Designing a minibinder for ribosomal protein uS3

The target is the KH type-2 domain of small ribosomal subunit protein uS3 from Desulfitobacterium hafniense.

Target sequence: VRKFVKTKLQQAGVPKVEIERAANRVKVSIYAAKPGIVIGRGGTEVENLRKQLEAMTGKQVAVNIVEVK

Starting binder: SISPFLLQLLARIIFELIKAAVRSEGLSDRGIAAEMAANIRNAVRAMGDVSLEEIREAMREYLEELRRSGELDEEEERAYRIAERVRRLLANQ

A model of the two together, with the target as the first chain:
Amino acid sequence: VRKFVKTKLQQAGVPKVEIERAANRVKVSIYAAKPGIVIGRGGTEVENLRKQLEAMTGKQVAVNIVEVK
Amino acid sequence: SISPFLLQLLARIIFELIKAAVRSEGLSDRGIAAEMAANIRNAVRAMGDVSLEEIREAMREYLEELRRSGELDEEEERAYRIAERVRRLLANQ
């Protein structure tokens, strides 16, 4: 029996992710019902994500968290 | 190492990046998949926080969820097929 590992993303309620791309920049907007889960303690989760995305895209990445209700 | 939450969010963002590339003019499915696979490999090698196997599995789980959740429009169907190609490319190191 495989464990279902998506519970935390569902708990954060992330219905939408938008990508805006420019020549040397990428803006990732994460729409979340519970933004604190995405941001993490002291912003550590979102900063780690930003670093991963910069490595993956080779561009400057800004991560924007938008609360949705 | 990367948390399970971030890994799952990363899989979602990879899919959205593929969708954005699909919206971009003049890119072939193979071209998009090859570029994304190369970028993922480079990131894994540069940082070491996540493995290719972890990313491949997270992508598989998200793609399975998308298929179960219902209808994908034409753009999303194309992105889905490209994402499957990315997973295959990542397995072939």

All structures and outcomes here are computed predictions, and none has been checked by experiment.

1. Problem: The starting binder is the first reference. In its first helix, Leu10 rests on target Met56, and Arg12 hydrogen-bonds to the backbone of target Val14 and Pro15. What does L10I/R12Q do? Solution: The prediction is essentially unchanged, so the reference stays. Ile10 only grazes target Leu49, Gln52 and Met56, while Gln12 keeps the Pro15 bond and meets Val17. Small additions from binder Phe5, Leu9 and Ile13 may offset what is given up.

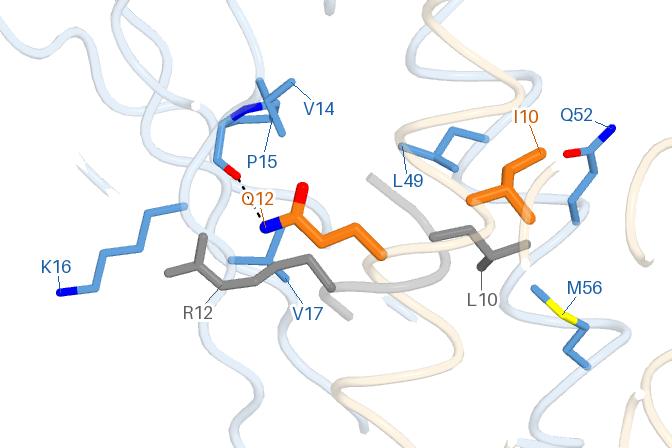
L10I/R12Q near target Val14, Pro15, Val17 and Met56, with old side chains gray, new ones orange and target residues blue. Here and below, any dashes link polar atoms that lie close in one sampled model; the text goes by what most predictions agree on, which may be fewer bonds.

2. Problem: Binder Glu16, in the first helix, lies against Val17 and Ile19 on a target strand. How does E16S fare? Solution: It brings a large predicted loss and is dropped. The variant cannot be placed reliably on the target. Glutamate's carbon stem probably covers these hydrophobic residues in a way that short serine cannot.

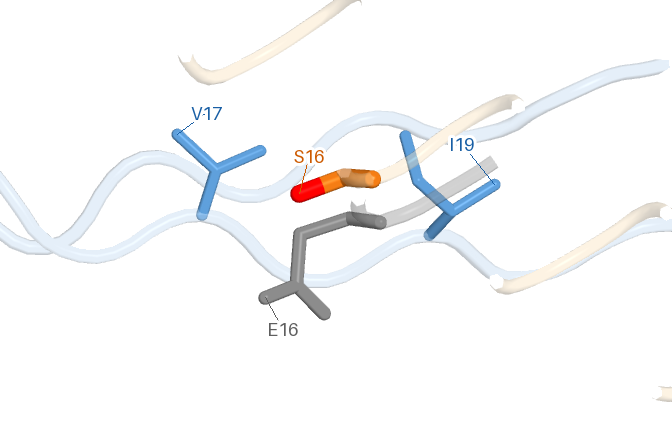
E16S beside target Val17 and Ile19.

3. Problem: Asn39 and Ile40, in the binder's second helix, both touch target Met56. What follows from N39L/I40L? Solution: The predicted loss is large, and the reference stands. With no dependable model of the complex, there are no new contacts to read. The leucines may fit poorly around Met56, but their effects cannot be separated.

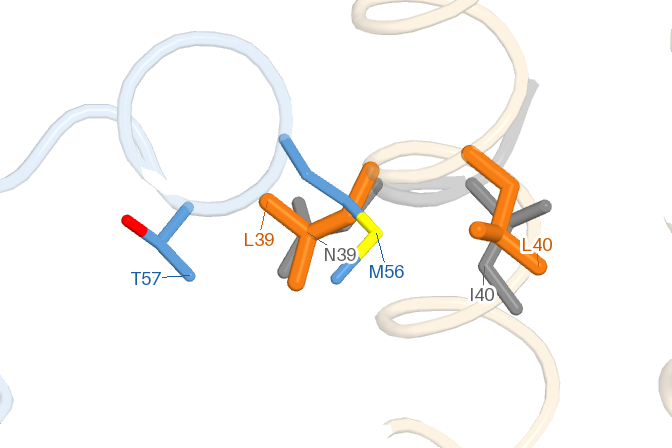
N39L/I40L near target Met56 and Thr57.

4. Problem: Binder Ile13, in the first helix, nestles among target Val28, Leu49 and Leu53, while binder Asn39 touches Met56. What is the effect of I13V/N39M? Solution: The pair is rejected as a predicted loss, and its position on the target is uncertain. Valine, one carbon shorter, may underfill the hydrophobic patch, though Met39 could equally be responsible.

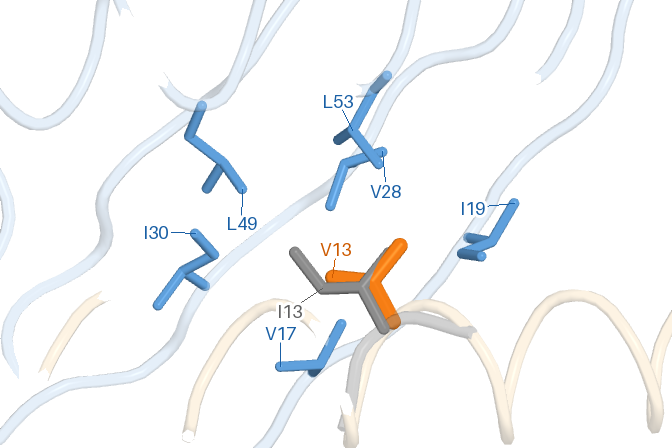
I13V among target Val28, Leu49 and Leu53.

5. Problem: Gln8, in the binder's first helix, contacts target Val5. Does Q8I make a difference? Solution: The variant is predicted to be level with the reference and is not kept. Ile8 touches target Leu9 instead, apparently trading one peripheral contact for another of similar worth.

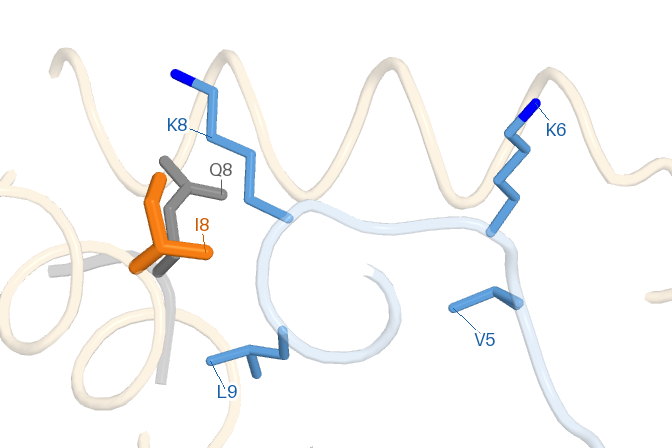
Q8I near target Val5 and Leu9.

6. Problem: Binder Leu6, early in the first helix, leans on target Glu45, and binder Asp49, in a loop, hydrogen-bonds to target Gln52. What comes of L6M/D49Q? Solution: A large predicted gain makes this the new reference. Met6 keeps the Glu45 contact and also reaches target Leu49, while binder Gln49 preserves the bond to Gln52. Methionine's flexible chain plausibly improves the hydrophobic fit, but removing the loop's aspartate charge may matter too.

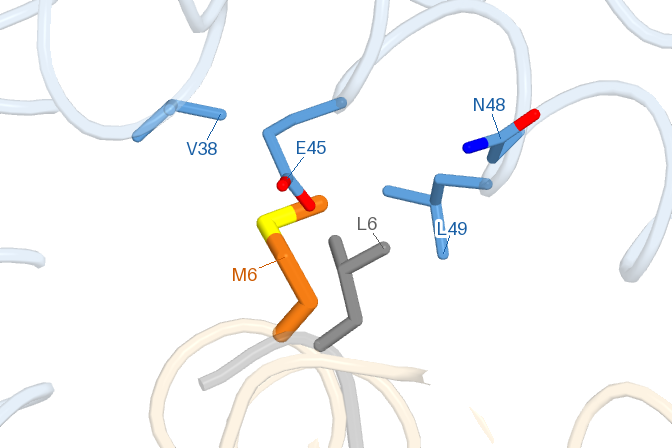
L6M near target Glu45 and Leu49.

7. Problem: Binder Met6 now spans target Glu45 and Leu49, and binder Ile13 sits among Val28, Leu49 and Leu53. How does M6R/I13L compare? Solution: It gives a predicted loss, so neither edit stays. Arg6 forms a salt bridge with target Glu45 and touches Asn48 and Leu49. Leu13 exchanges target Val28 for Val17, and binder Ala20 loses target Ile19. A charge beside a hydrophobic patch, or the altered branching at position 13, may cost more than the salt bridge returns.

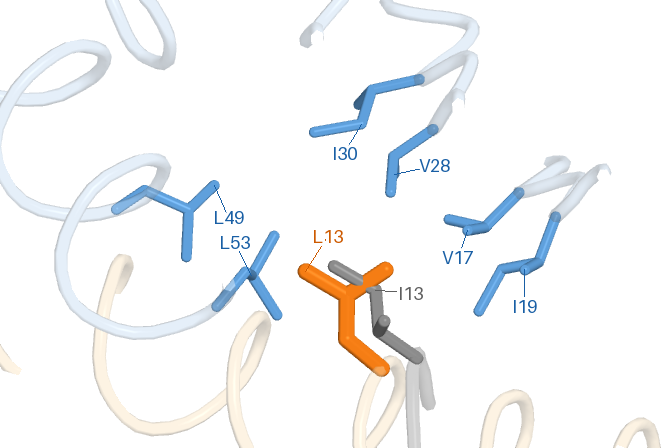
I13L with target Val17, Val28, Leu49 and Leu53.

8. Problem: Binder Met6 contacts target Glu45 and Leu49. In this reference, binder Asn39 both touches target Met56 and hydrogen-bonds to its backbone. What happens with M6W/N39S? Solution: The variant suffers a large predicted loss and is discarded. Trp6 touches target Val38, Glu45, Val46 and Leu49 and hydrogen-bonds to Glu45, while Ser39 keeps asparagine's interactions. However, binder Leu10 loses target Met56, and binder Ala20 loses Ile19. The bulky ring may unseat the first helix, although the serine cannot be excluded as a cause.

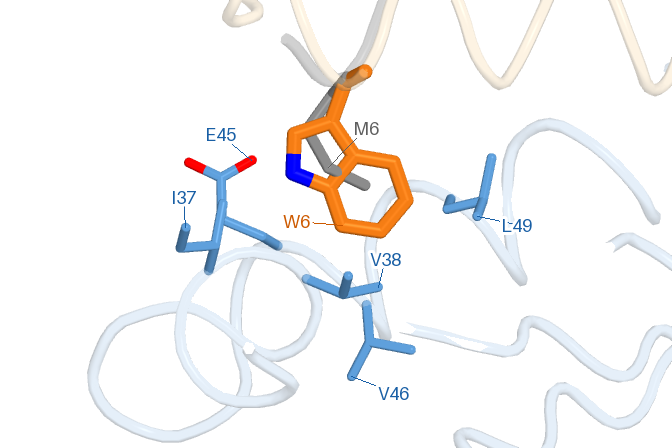
M6W near target Val38, Glu45, Val46 and Leu49.

9. Problem: Ile14, in the binder's first helix, rests against target Met56. What does I14V change? Solution: Neither a gain nor a loss is predicted, and Ile14 is retained. Val14 only brushes Met56, which suggests that this particular contact contributes little.

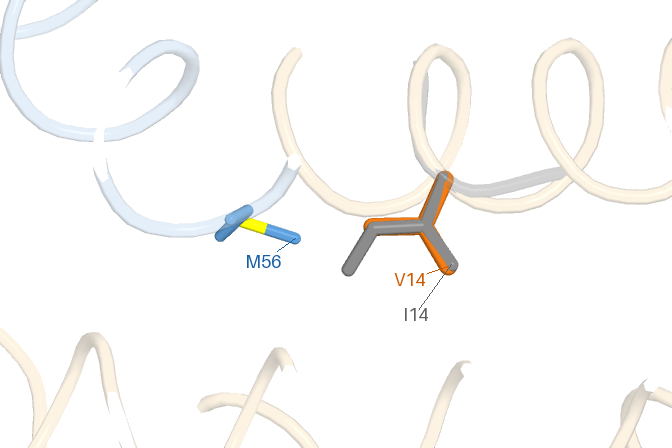
I14V beside target Met56.

10. Problem: Ala43, in the binder's second helix, faces Ala55 and Met56 on a target helix. How does the design respond to A43M? Solution: The edit yields a predicted gain and joins the reference. Met43 keeps both contacts and extends to target Gln52, probably covering surface that alanine leaves open. This appears to outweigh the weakening of contacts from binder Leu10, Leu17 and Ala20 to target Met56, Thr57 and Ile19, respectively.

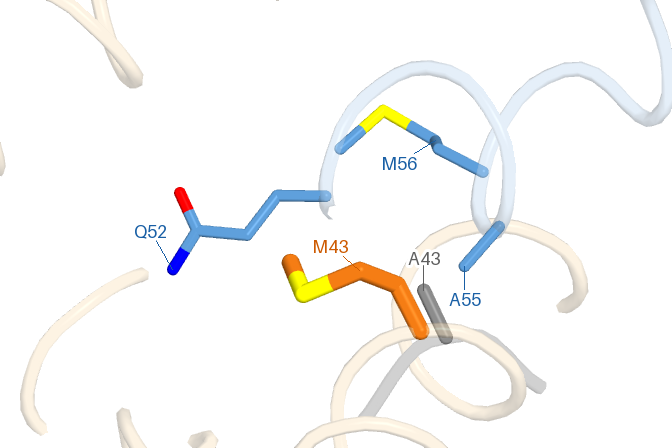
A43M against target Gln52, Ala55 and Met56.

11. Problem: Binder Leu17, in the first helix, lies on target Ile19. What is the result of L17E? Solution: A large predicted loss rules it out. Glu17 still touches Ile19 and forms a salt bridge with target Arg21, and binder Phe5 picks up target Leu9. The likely cost is putting a carboxylate, which prefers water, into a site suited to a hydrophobic side chain.

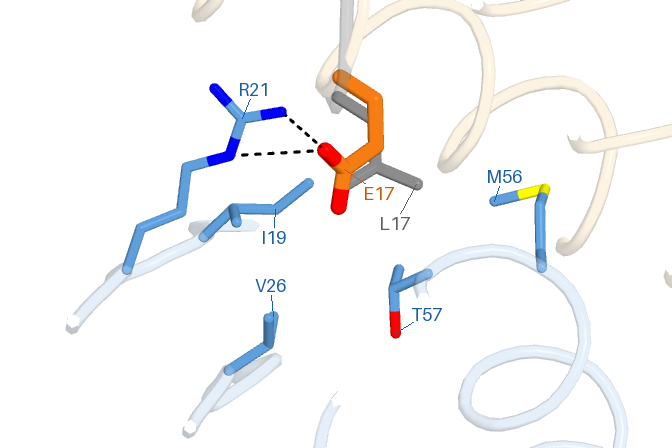
L17E near target Ile19 and Arg21.

12. Problem: Binder Ala34, in the second helix, and binder Ser51, in a loop, make no lasting contact with the target. Does A34R/S51T matter? Solution: The prediction holds about even, and the edits are left behind. Neither new side chain engages the target steadily, which presumably explains the lack of effect.

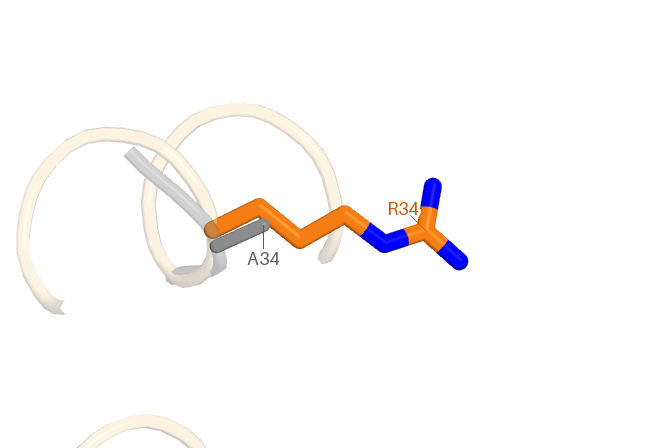
A34R, with no target residue close enough to be drawn.

13. Problem: In the binder's first helix, Leu9 contacts target Ile30, while Leu10 skims target Leu49, Gln52, Leu53 and Met56. Where does L9A/L10K lead? Solution: It leads to a large predicted loss and is abandoned. The binder shifts: Ala9 meets target Pro15, and Lys10 touches target Leu49 and hydrogen-bonds to Gln52. Binder Phe5 and Met6 find other partners, giving up target Ile37 and Glu45, and binder Glu16 loses Val17. Shrinking one leucine and replacing its neighbor with a charge probably disrupts the helix's hydrophobic face.

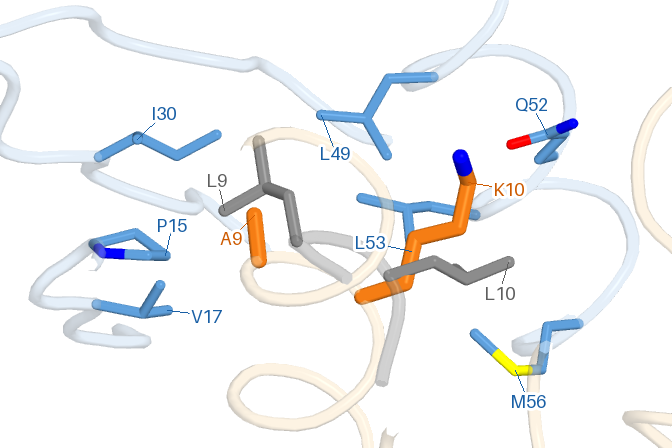
L9A/L10K near target Pro15, Ile30, Leu49 and Gln52.

14. Problem: Binder Phe5, near the start of the first helix, covers target Ala12, Val14, Ile37 and Val38, and binder Leu17 touches Ile19. How does F5R/L17I perform? Solution: The outcome is a large predicted loss, leaving the reference in place. Arg5 retains only target Ile37, whereas Ile17 still meets Ile19. This points toward removal of the aromatic ring from a nonpolar patch, though the branching of Ile17 could contribute.

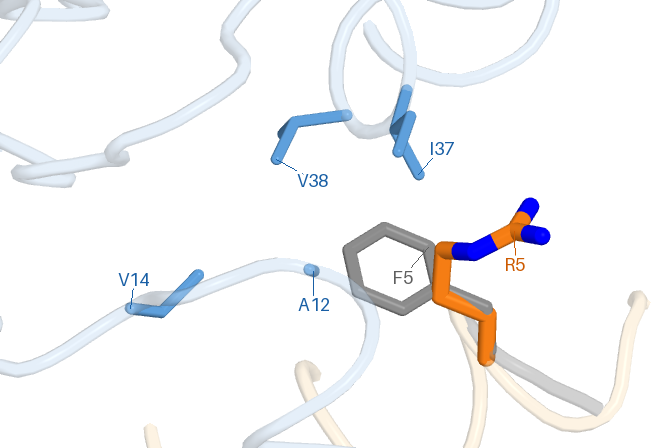
F5R near target Ala12, Val14, Ile37 and Val38.

15. Problem: Binder Leu10 lightly touches target Leu49, Gln52, Leu53 and Met56, and binder Met36, in the second helix, grazes Met56. What does L10W/M36F bring? Solution: It brings a predicted loss and is not adopted. Trp10 presses more closely on the same residues, while Phe36 has no stable target contact. Binder Ser24 and Glu25 gain polar links to target Arg21, but binder Met6 loses Glu45, and binder Ile13 trades Val28 and Leu53 for Val17. The tryptophan may be displacing its neighbors from their sites.

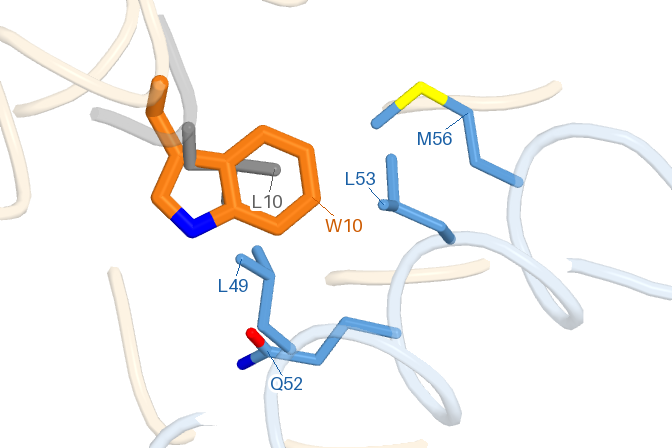
L10W against target Leu49, Gln52, Leu53 and Met56.

16. Problem: Binder Ser3, in the loop before the first helix, brushes target Glu45, and binder Ile40 rests on Met56. What about S3H/I40V? Solution: A predicted loss keeps the reference as it is. His3 makes only faint contact with target Lys8 and Glu45, and Val40 scarcely reaches Met56. Thinner coverage of that methionine is a plausible cause, although the edits are not tested separately.

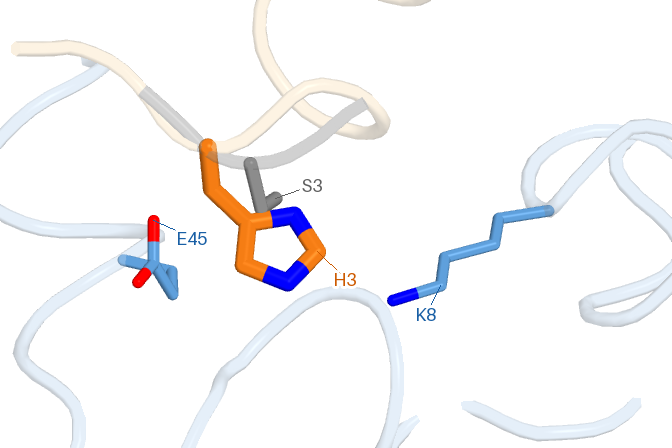
S3H near target Lys8 and Glu45.

17. Problem: Binder Ala20, late in the first helix, just reaches target Arg21. What effect does A20E have? Solution: No real change is predicted, so the edit is not carried forward. Glu20 lies against target Ile19 and Arg21, but no salt bridge appears despite the opposite charges. The extra contact seems to add little.

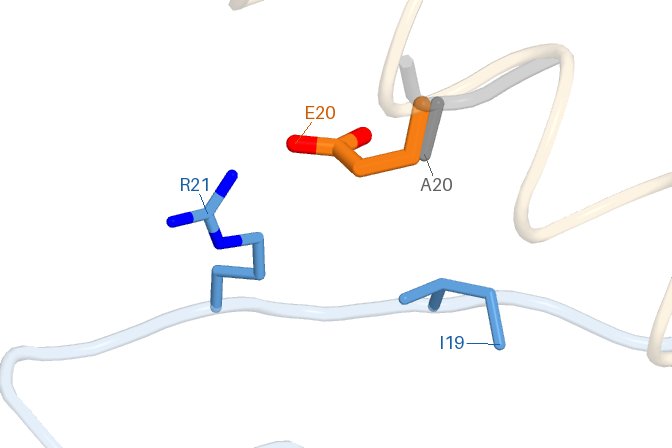
A20E beside target Ile19 and Arg21.

18. Problem: Binder Phe5 covers target Ala12, Val14, Ile37 and Val38, while binder Met47, in the second helix, lies along Lys51 and Gln52. How does F5L/M47H turn out? Solution: The variant is set aside as a predicted loss. His47 keeps methionine's partners and adds a hydrogen bond to the backbone of target Lys51, but Leu5 holds only Ile37. Since arginine shows the same shrunken footprint at position 5, the site may need phenylalanine's broad ring as well as its hydrophobicity.

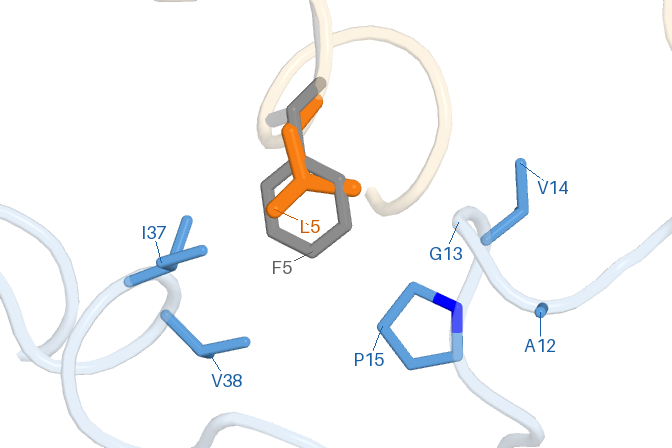
F5L near target Ala12, Val14, Ile37 and Val38.

19. Problem: Binder Ala20 is in slight contact with target Arg21, and binder Asn39 touches target Met56 and hydrogen-bonds to its backbone. What does A20S/N39G do? Solution: The pair delivers a predicted gain and becomes the reference. Ser20 touches target Ile19 and hydrogen-bonds to Arg21, while Gly39 only skims Ala55 and Met56. Binder Leu17 gains a backbone hydrogen bond to Arg21 and regains Thr57, and binder Ile13 adds Val17. Serine may secure this end of the helix, glycine may let the binder settle closer, or both.

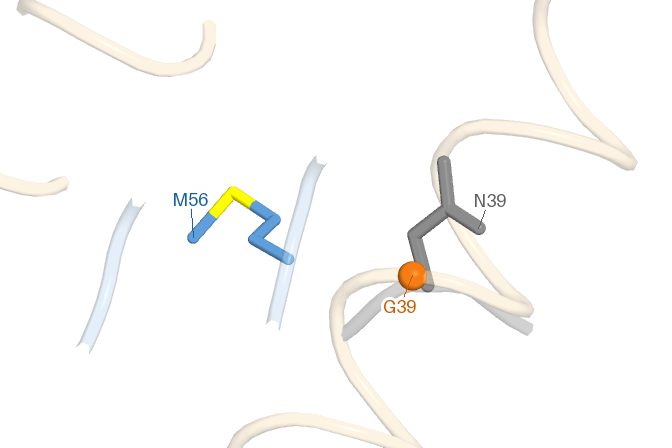
N39G beside target Met56.

The best design overall is variant 19, which carries L6M/A20S/N39G/A43M/D49Q. It shows a large predicted gain over the starting binder, and its interface is modelled with confidence.

Final binder: SISPFMLQLLARIIFELIKSAVRSEGLSDRGIAAEMAAGIRNMVRAMGQVSLEEIREAMREYLEELRRSGELDEEEERAYRIAERVRRLLANQ

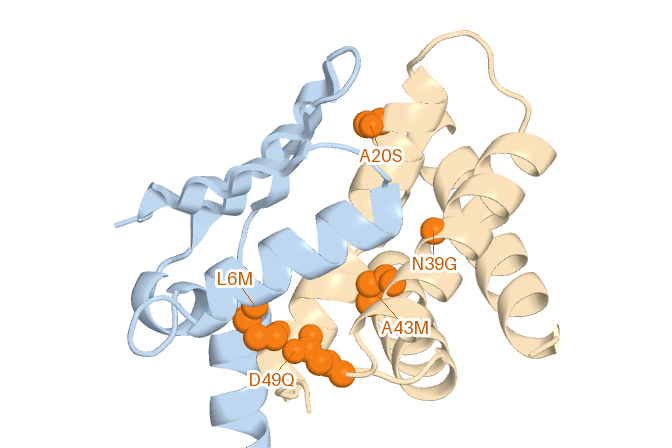
The final complex, with the target pale blue, the binder pale orange and side chains that differ from the start shown as orange spheres.

The predictions favor a binder that lays a well-fitted hydrophobic helix between the target's strands and helices. On that helix, they favor aromatic Phe5 over target Ile37 and Val38, flexible Met6 beside Glu45 and Leu49, and Leu9 on Val14 and Ile30. Binder Ile13 fills the patch formed by target Val17, Val28, Leu49 and Leu53, and binder Leu17 covers Ile19 and Thr57. Position 16 appears to need a long side chain, such as glutamate, across target Val17 and Ile19. Hydrogen bonds line the edge, from binder Arg12 to the target's Val14 backbone and from binder Ser20 to Arg21.

On the binder's second helix, the predictions favor nonpolar cover for target Lys51, Gln52, Ala55 and Met56, supplied by Met36, Ile40, Met43 and Met47. Binder Asn42 bonds to the target's Ala55 backbone, and in the following loop Gln49 now bonds to target Asn48. Met43 is the only gain traced to a single edit; Met6 with Gln49, and Ser20 with Gly39, are supported as pairs.

The predictions disfavor serine at binder position 16 and glutamate at 17. With less certainty, because the edits come in pairs, they also disfavor replacing Phe5 or Ile13, shrinking Leu9 or Ile40, and putting tryptophan or a positive charge at 6 or 10. For this target, they favor a close hydrophobic fit over added bulk or a salt bridge made at its expense.